Client: How does a minibinder hold a site where charged side chains, small nonpolar patches and a proline-containing loop lie side by side? The target is a bacterial ACP phosphodiesterase.

Target sequence: MNYLAHLFFADDNSQSRIGNLLGDFCRGVDIKSLPEAVQLGLRQHRAVDAFTDHSAEVLAAKQYFSAERRRFAGIAIDMLFDHFLIRHWATFHPQPFNLYTKQLYQKLQTDLPQMPASMQPTVSAIIRQDWFLSYADINQLGHALDRVAQRIRFANQFAGAAADIQAHYVELEQLFLQFFPRLQQHVQQQHWLTAEKPAR

Starting binder: QVFTFPDADGRLVTQEELRREIQSAQRAYMAYVERARRRGPGAPRRVAEARARYRRVLDAFNEAGGDPERLARAYRELRAFRRFVRE

Predicted structure:
């Protein structure tokens, strides 16, 4: 999953938001020095990604990409699933999307000084440039995929990912709608299993 | 962060009731698409229309911003969508 989905599962507090984003920014970070609630959020981030990467829906979604791009399809699917989460937001969250993101950006702005330095530039850009609004538009998503392709040494192979998505948009949307409730259920069960800390 | 809004008859629709109605509409949409796929190639226009109606509902709720009038209009679109996919 990408940034929006990971924040979707965070608790409404700074340490949970930081922990759930931290999974993409761990290089050079001393994880054990971080608050325990941040480490719990990081564990949730990794559990979400592990469940996602092994799901039948995601494996099926990868088959809609050409063989030469299938190795990188996971990156495209992570971004595409944030797009579908926004397009189907009212199904999964009680607050309207524009109200949710306005409040989320205010909270992330307050969280910024508490984040590891490796996270701050990206989170600041998310807020300033309103990334989550741009993910709602399939053309803006295509531009974001093209920017990712430019950073990959074999960009021509990944650059066709937007075309694969457009050709199979309805099928990929149905896979997301089957997948995301299962992910929510898995995360909820994980909270049951990790809600209590052992006494020392 | 709790909100309510009036329906067409003036009855207050709660946030929990709205959530259940939206989830029910999503299930109805998926069932409609699945039935249309089973009917064969003659159904693409009906699927496209159902998807367009469902899309308008979701967009209206995404953009409502907690405004009771916008929520009420989006709720009317939701109810119209449910009638469309029923028959």
């Amino acid at each position: 999953m990408n940034y929006l989905a990971h924040l979707f599962f965070a608790d409404d507090n700074s340490q949970s938001r930081i922990g759930n984003l931290l999974g993409d920014f761990c290089r050079g970070v001393d994880i054990k020095s971080l608050p325990e609630a941040v480490q719990l959020g990081l564990r949730q981030h990794r559990a979400v990604d592990a469940f996602t990467d092994h799901s039948a829906e995601v494996l099926a979604a990868k088959q809609y990409f050409s063989a030469e791009r299938r190795r990188f399809a996971g990156i495209a699917i992570d971004m595409l699933f944030d797009h579908f989460l926004i397009r189907h937001w009212a199904t999964f969250h009680p607050q309207p999307f524009n109200l949710y993101t306005k409040q989320l950006y205010q909270k992330l702005q307050t969280d910024l000084p508490q984040m590891p330095a490796s996270m701050q530039p990206t989170v600041s850009a998310i807020i300033r440039q309103d990334w989550f609004l741009s993910y709602a538009d399939i053309n803006q998503l295509g531009h974001a995929l093209d920017r990712v392709a430019q950073r990959i040494r074999f960009a021509n192979q990944f650059a066709g990912a937007a075309a694969d998505i457009q050709a199979h948009y309805v099928e990929l949307e149905q896979l997301f709608l089957q997948f995301f409730p299962r992910l929510q259920q898995h995360v909820q069960q994980q909270h049951w299993l990790t809600a209590e800390k052992p006494a020392r | 962060q709790v909100f309510t809004f009036p329906d067409a008859d003036g009855r207050l629709v709660t946030q929990e009731e709205l959530r259940r109605e939206i989830q029910s509409a999503q299930r109805a949409y998926m069932a409609y698409v699945e039935r249309a796929r089973r009917r064969g190639p003659g159904a693409p226009r009906r699927v496209a229309e159902a998807r367009a109606r469902y899309r308008r509902v979701l967009d209206a709720f995404n953009e409502a911003g907690g405004d009771p009038e916008r929520l009420a209009r989006a709720y009317r679109e939701l109810r119209a969508f449910r009638r469309f996919v029923r028959e």

Consultant: It has to cover the nonpolar surface while giving polar groups partners to replace the water they lose. The target offers a helical stretch from I86 to T91, a loop from H93 to P96, the helical residues F97 to L99, and a helix face from Y169 to L177. The binder meets them mainly with helices 1 and 2. All structures here, and all verdicts on binding, are computed rather than measured. Each variant is compared with the template, meaning the best design so far.

Client: What does the binder swap Q1E do?

Consultant: Q1, in a loop, grazes target Q95. Predicted binding is essentially unchanged, so the template stays. The glutamate brushes target Q95 and Q103, probably too lightly for its charge to matter.

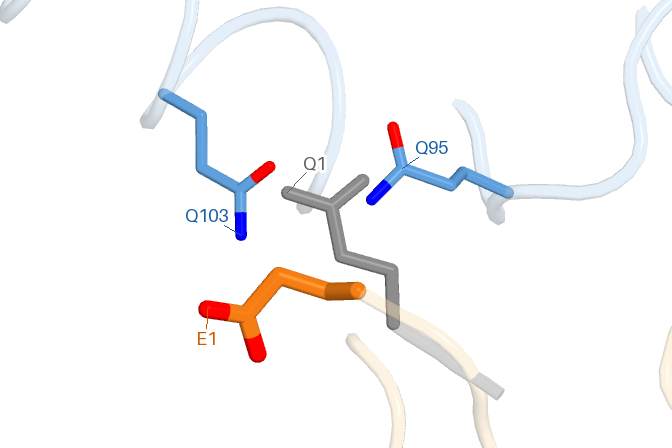
Q1E with target Q95 and Q103; in close-ups the old side chain is gray, the new one orange and the target's residues blue. Each close-up shows one of several predicted models, with close polar atoms joined by dashes; the text counts only contacts that most of the models share.

Client: What about R19N+N62A?

Consultant: R19, on helix 1, hydrogen-bonds to the backbone of target F92 and rests against P94. N62, on helix 2, bonds to the backbone of target I86, lies against F97, and pairs its own backbone with those of F97 and N98. The variant is expected to be a far weaker binder and is dropped. It has no reliable placement on the target. Both side chains get shorter and plausibly lose their hydrogen bonds, but their effects cannot be separated.

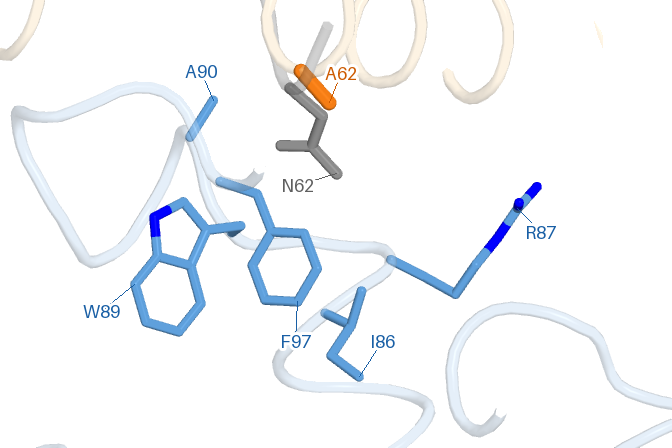
N62A, with the variant laid onto the earlier design's pose, beside target I86, R87, W89, A90 and F97.

Client: How does D59G fare?

Consultant: D59, on helix 2, forms a salt bridge with target R87. The swap is predicted to weaken binding and is not kept. The bound arrangement is uncertain, but glycine cannot pair with that charge and may also loosen the helix.

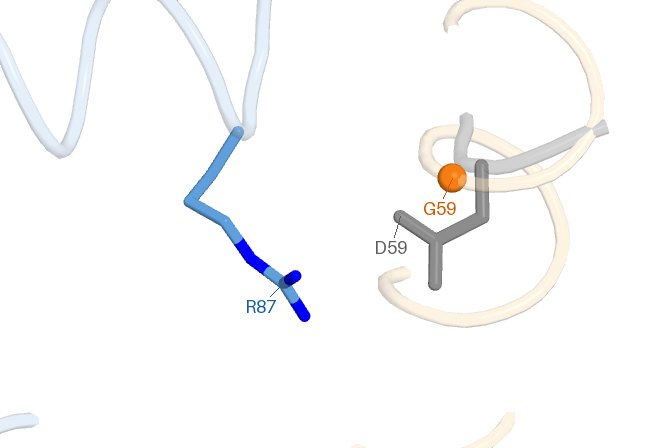
D59G beside target R87.

Client: And Q15R?

Consultant: Q15, on helix 1, leans on target P94. This variant comes out behind in the prediction, so glutamine stays. No dependable pose emerges; perhaps a longer, charged side chain fits poorly against the target's loop.

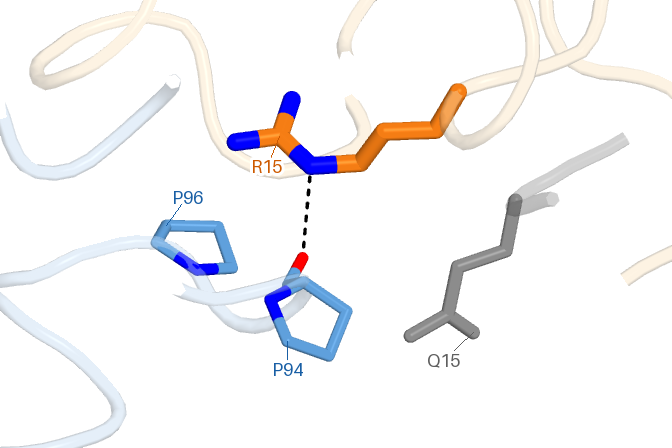
Q15R with target P94 and P96.

Client: What happens with A64S?

Consultant: A64, at the end of helix 2, lightly touches target N98. The swap is expected to enhance affinity, and this variant becomes the template. Serine skims target P96 and N98, while binder F61 loses its contact with target A90. Those contacts do not explain the gain, though a small polar group may suit this helix end.

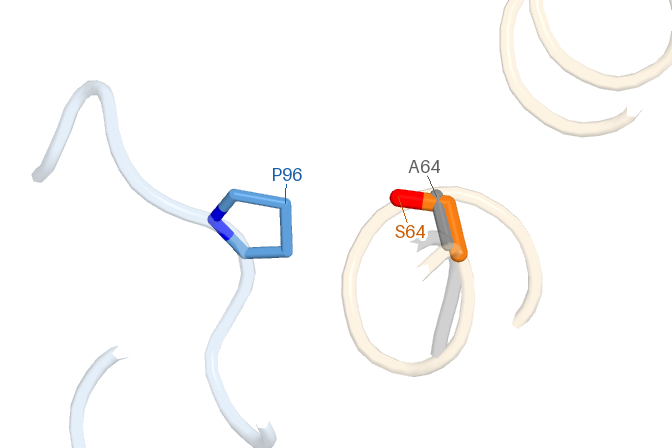
A64S near target P96.

Client: What does N62K do?

Consultant: N62 bonds to the backbones of target I86, F97 and N98 and sits against F97. Lysine is predicted to destabilize the complex greatly, and the template is retained. The binder finds no convincing position. A long, charged chain probably cannot stand in for a compact amide so near the target's backbone.

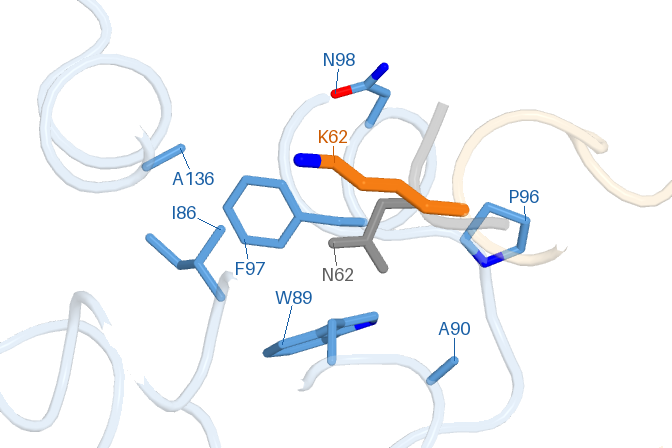
N62K among target I86, W89, A90, P96, F97 and N98.

Client: How about S64G?

Consultant: S64 has only glancing contact with target P96 and N98. The variant comes out far behind in the prediction, so serine remains. Its pose is unresolved, and such faint contacts hardly account for the drop. Since alanine and serine both allow a defined complex, glycine's flexibility may unsettle the helix end that carries binder N62.

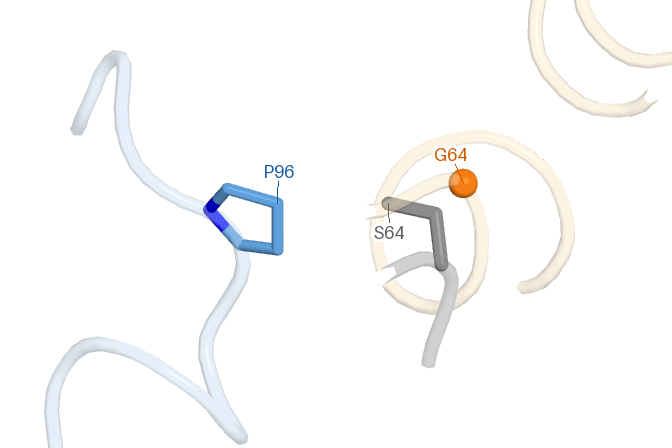
S64G near target P96.

Client: What comes of L58Q+E63R?

Consultant: Both lie on helix 2. L58 rests on target H88, and the backbone of E63 hydrogen-bonds to target N98. The pair is predicted to strengthen binding greatly and joins A64S in the template. Q58 lies against target R87 and H88 and hydrogen-bonds to T91 and the backbone of A90, while R63 only brushes target N98. Elsewhere, binder Y29 settles against target E173 and L177, and binder V47 against target V170. Glutamine's amide, which makes bonds that leucine cannot, is a plausible contributor, but neither swap is tested alone.

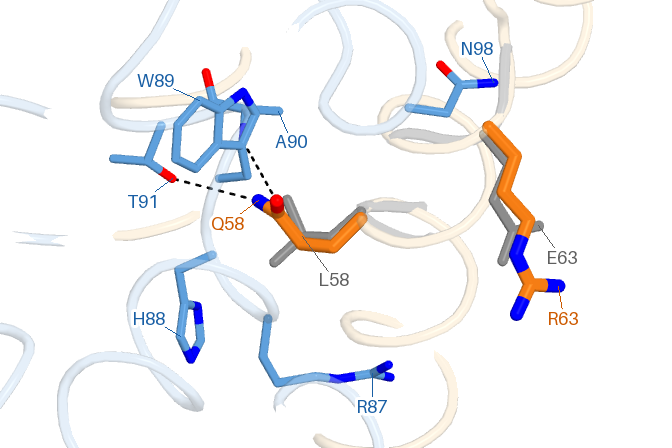
L58Q+E63R with target R87, H88, W89, A90, T91 and N98.

Client: And Y29L?

Consultant: Y29, on helix 1, hydrogen-bonds to target E173 and lies across E173 and L177. Leucine is expected to reduce affinity and is not adopted. It makes no lasting target contact, and binder V33, V47 and R51 lose packing along the same target helix. Binder R51 gains a salt bridge to target E173, and binder Y54 a bond to target H88, but these apparently cannot replace tyrosine's reach and hydroxyl.

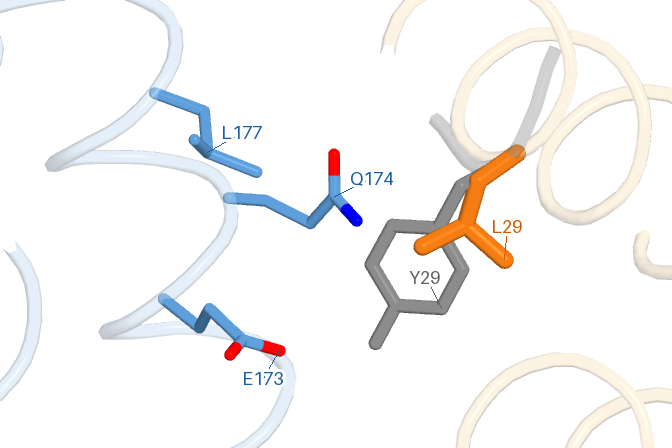
Y29L facing target E173, Q174 and L177.

Client: What about R63V+S64A?

Consultant: R63 grazes target N98, and S64 grazes target P96. This variant is expected to be a much weaker binder, leaving the template as it is. The V63 backbone bonds to target N98, and A64 skims P96 and N98. Binder Q58 gains bonds to target R87 but loses its H88 contact and A90 bond, and binder V47 leaves target V170. Undoing the favorable serine may contribute, as may valine's poor fit to helices; their shares are unknown.

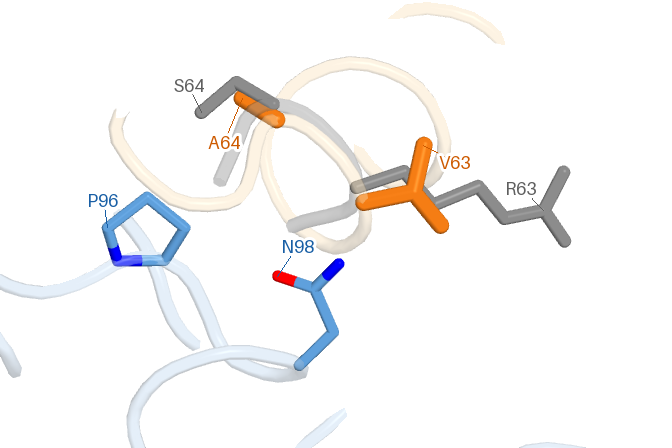
R63V+S64A with target P96 and N98.

Client: How does R19S+N62T turn out?

Consultant: R19 now bonds to the backbones of target A90, T91 and H93 and lies along F92 to P94. N62 still engages target I86, F97 and N98. The pair is predicted to weaken binding sharply and is discarded. No trustworthy pose results. Serine lacks arginine's reach and threonine lacks asparagine's amide, so either or both could be responsible.

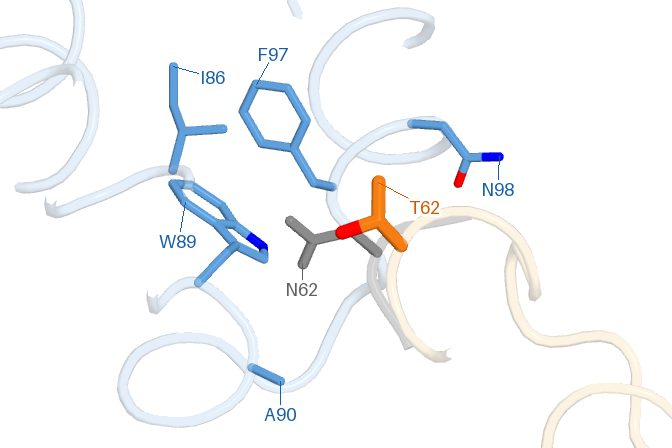
N62T, with the variant laid onto the earlier design's pose, beside target I86, W89, A90, F97 and N98.

Client: What is the effect of R51Y?

Consultant: R51, on helix 2, lies against target Y169 and V170. The swap is expected to reduce affinity severely, so arginine stays. Tyrosine only skims target Y169 and E173. Binder Y54 and R55 gain hydrogen bonds, but Y29 and V47 lose packing and D59 loses its salt bridge to target R87. A rigid ring may fail to follow the surface as arginine does, disturbing the wider interface.

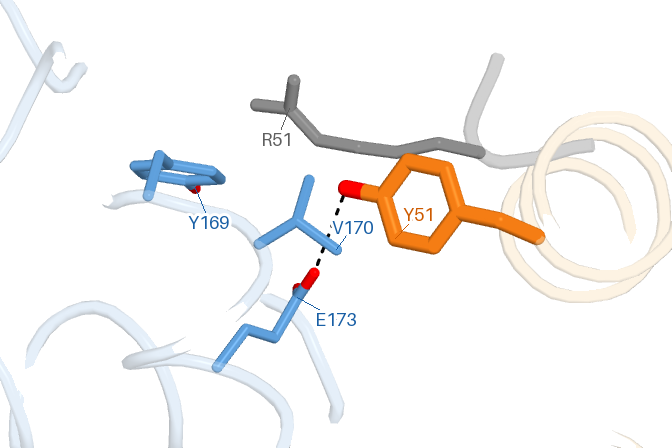
R51Y with target Y169, V170 and E173.

Client: And V47G?

Consultant: V47, on helix 2, touches target V170. The variant comes out about level in the prediction, and the template keeps valine. Glycine has no persistent target contact, and binder R51 slips off target Y169, suggesting that both contacts are dispensable here.

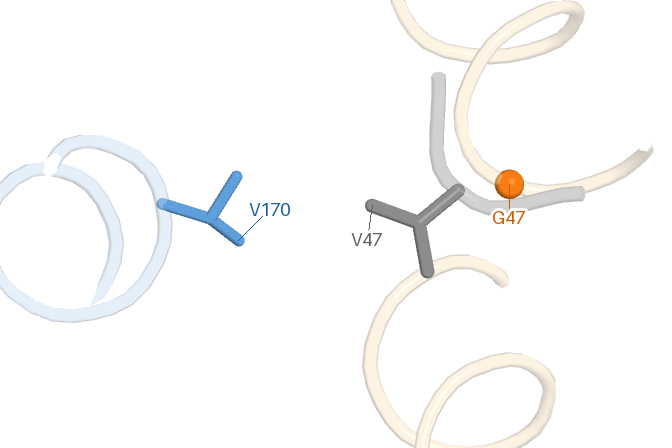
V47G opposite target V170.

Client: What does Q58W do?

Consultant: Q58 sits against target R87 and H88 and bonds to A90 and T91. Tryptophan is predicted to destabilize the complex greatly and is left out. The binder cannot be placed with confidence. The large ring is probably too bulky for a space that accepts leucine or glutamine, and it cannot reproduce the amide's bonding.

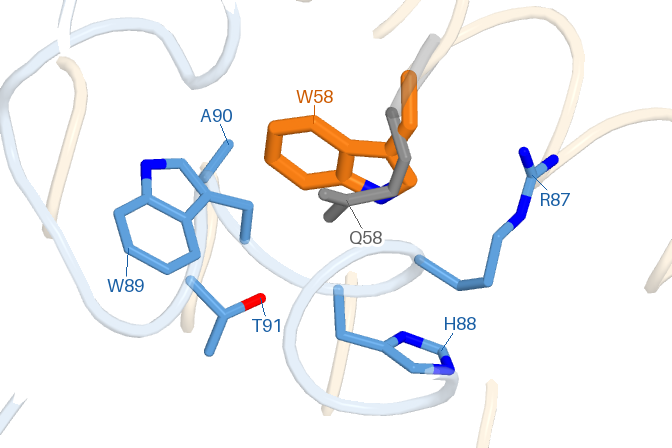
Q58W, with the variant laid onto the earlier design's pose, beside target R87, H88, W89, A90 and T91.

Client: How about F61Y?

Consultant: F61, on helix 2, rests on target A90 in the current template. The variant comes out ahead in the prediction and becomes the template. Tyrosine spans target A90 and P96. Binder Q15, R19 and Q23 gain packing against target P96, A90 and T91 respectively, while binder I22, Y29 and V33 lose some. No hydrogen bond to the target appears for the hydroxyl, so the benefit may come from a closer fit around the loop.

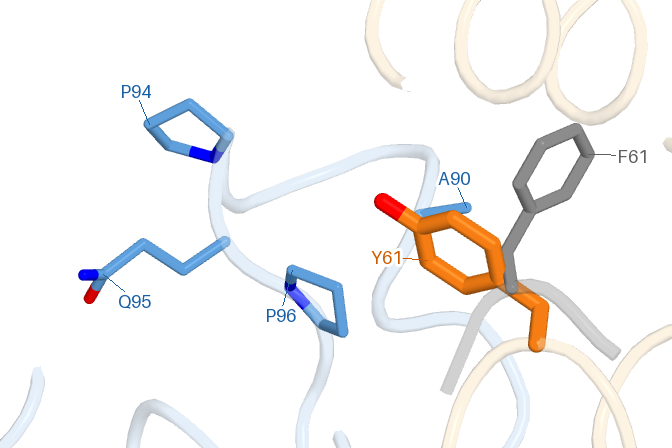
F61Y with target A90, P94, Q95 and P96.

Client: What happens with N62S?

Consultant: N62 bonds to the backbones of target I86 and N98 and lies against F97. Serine is expected to make a far weaker binder, so asparagine stays. S62 pairs its backbone with target F97 and N98, but the I86 bond and F97 packing disappear. Binder R55 and Q58 also lose bonds to target R87, despite added packing elsewhere. Serine seems too short to do the amide's job.

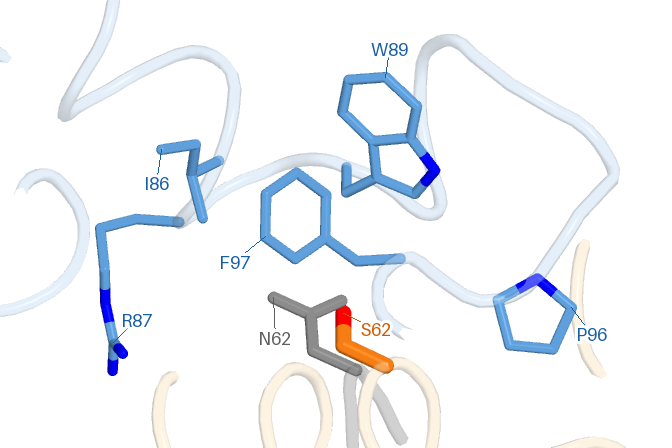
N62S among target I86, R87, W89, P96 and F97.

Client: And Q15R on this template?

Consultant: Q15 now bonds to the backbone of target P94 and rests on P96. The swap is predicted to weaken binding greatly and is not kept. Arginine merely brushes P96, and binder F3 loses contact with target L99, although binder R19, R63 and G65 gain hydrogen bonds. The penalty may be larger than before because glutamine now has more to lose.

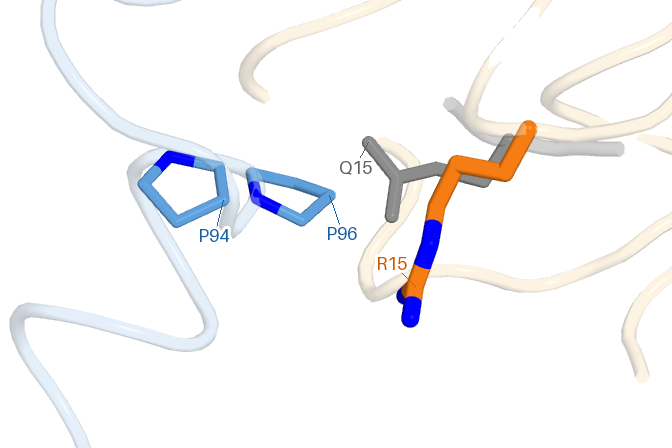
Q15R on the current template, with target P94 and P96.

Client: Which design is best overall?

Consultant: The one carrying L58Q+F61Y+E63R+A64S. It is expected to be a far stronger binder than the start, and its interface is modelled with confidence.

Final binder: QVFTFPDADGRLVTQEELRREIQSAQRAYMAYVERARRRGPGAPRRVAEARARYRRVQDAYNRSGGDPERLARAYRELRAFRRFVRE

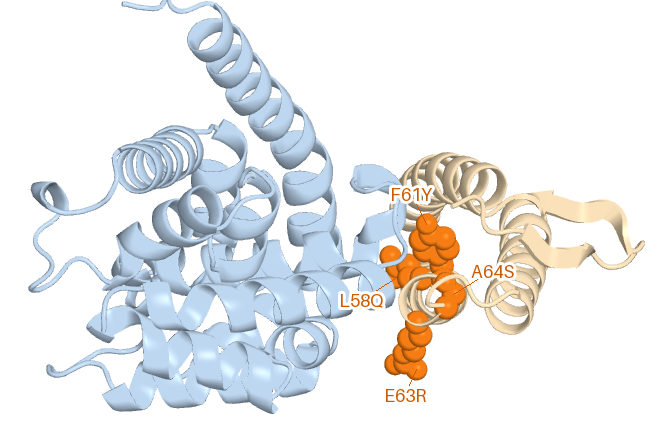
The whole final complex, with the target pale blue, the binder pale orange and side chains that differ from the start as orange spheres.

Client: So what does this target want from a binder?

Consultant: The predictions favor amides that reach the target's backbone: binder N62 at target I86, Q15 at P94, and Q58 at R87, though Q58's gain comes paired with R63. They favor an acid at binder position 59 opposite target R87, tyrosine at 61 over target A90 and P96, tyrosine at 29 against target E173, and arginine at 51 along target Y169 and V170. Serine is preferred at binder position 64. Binder R19 also bonds to the target's backbone, but its own importance is never isolated, while positions 1 and 47 tolerate the swaps tried.

The predictions argue against glycine at binder positions 59 and 64, leucine at 29, tyrosine at 51, tryptophan at 58, long positive side chains at 15 and 62, and shortening N62. Overall, they favor side chains sized to lie close to this surface, with polar groups placed to meet its hydrogen-bonding partners.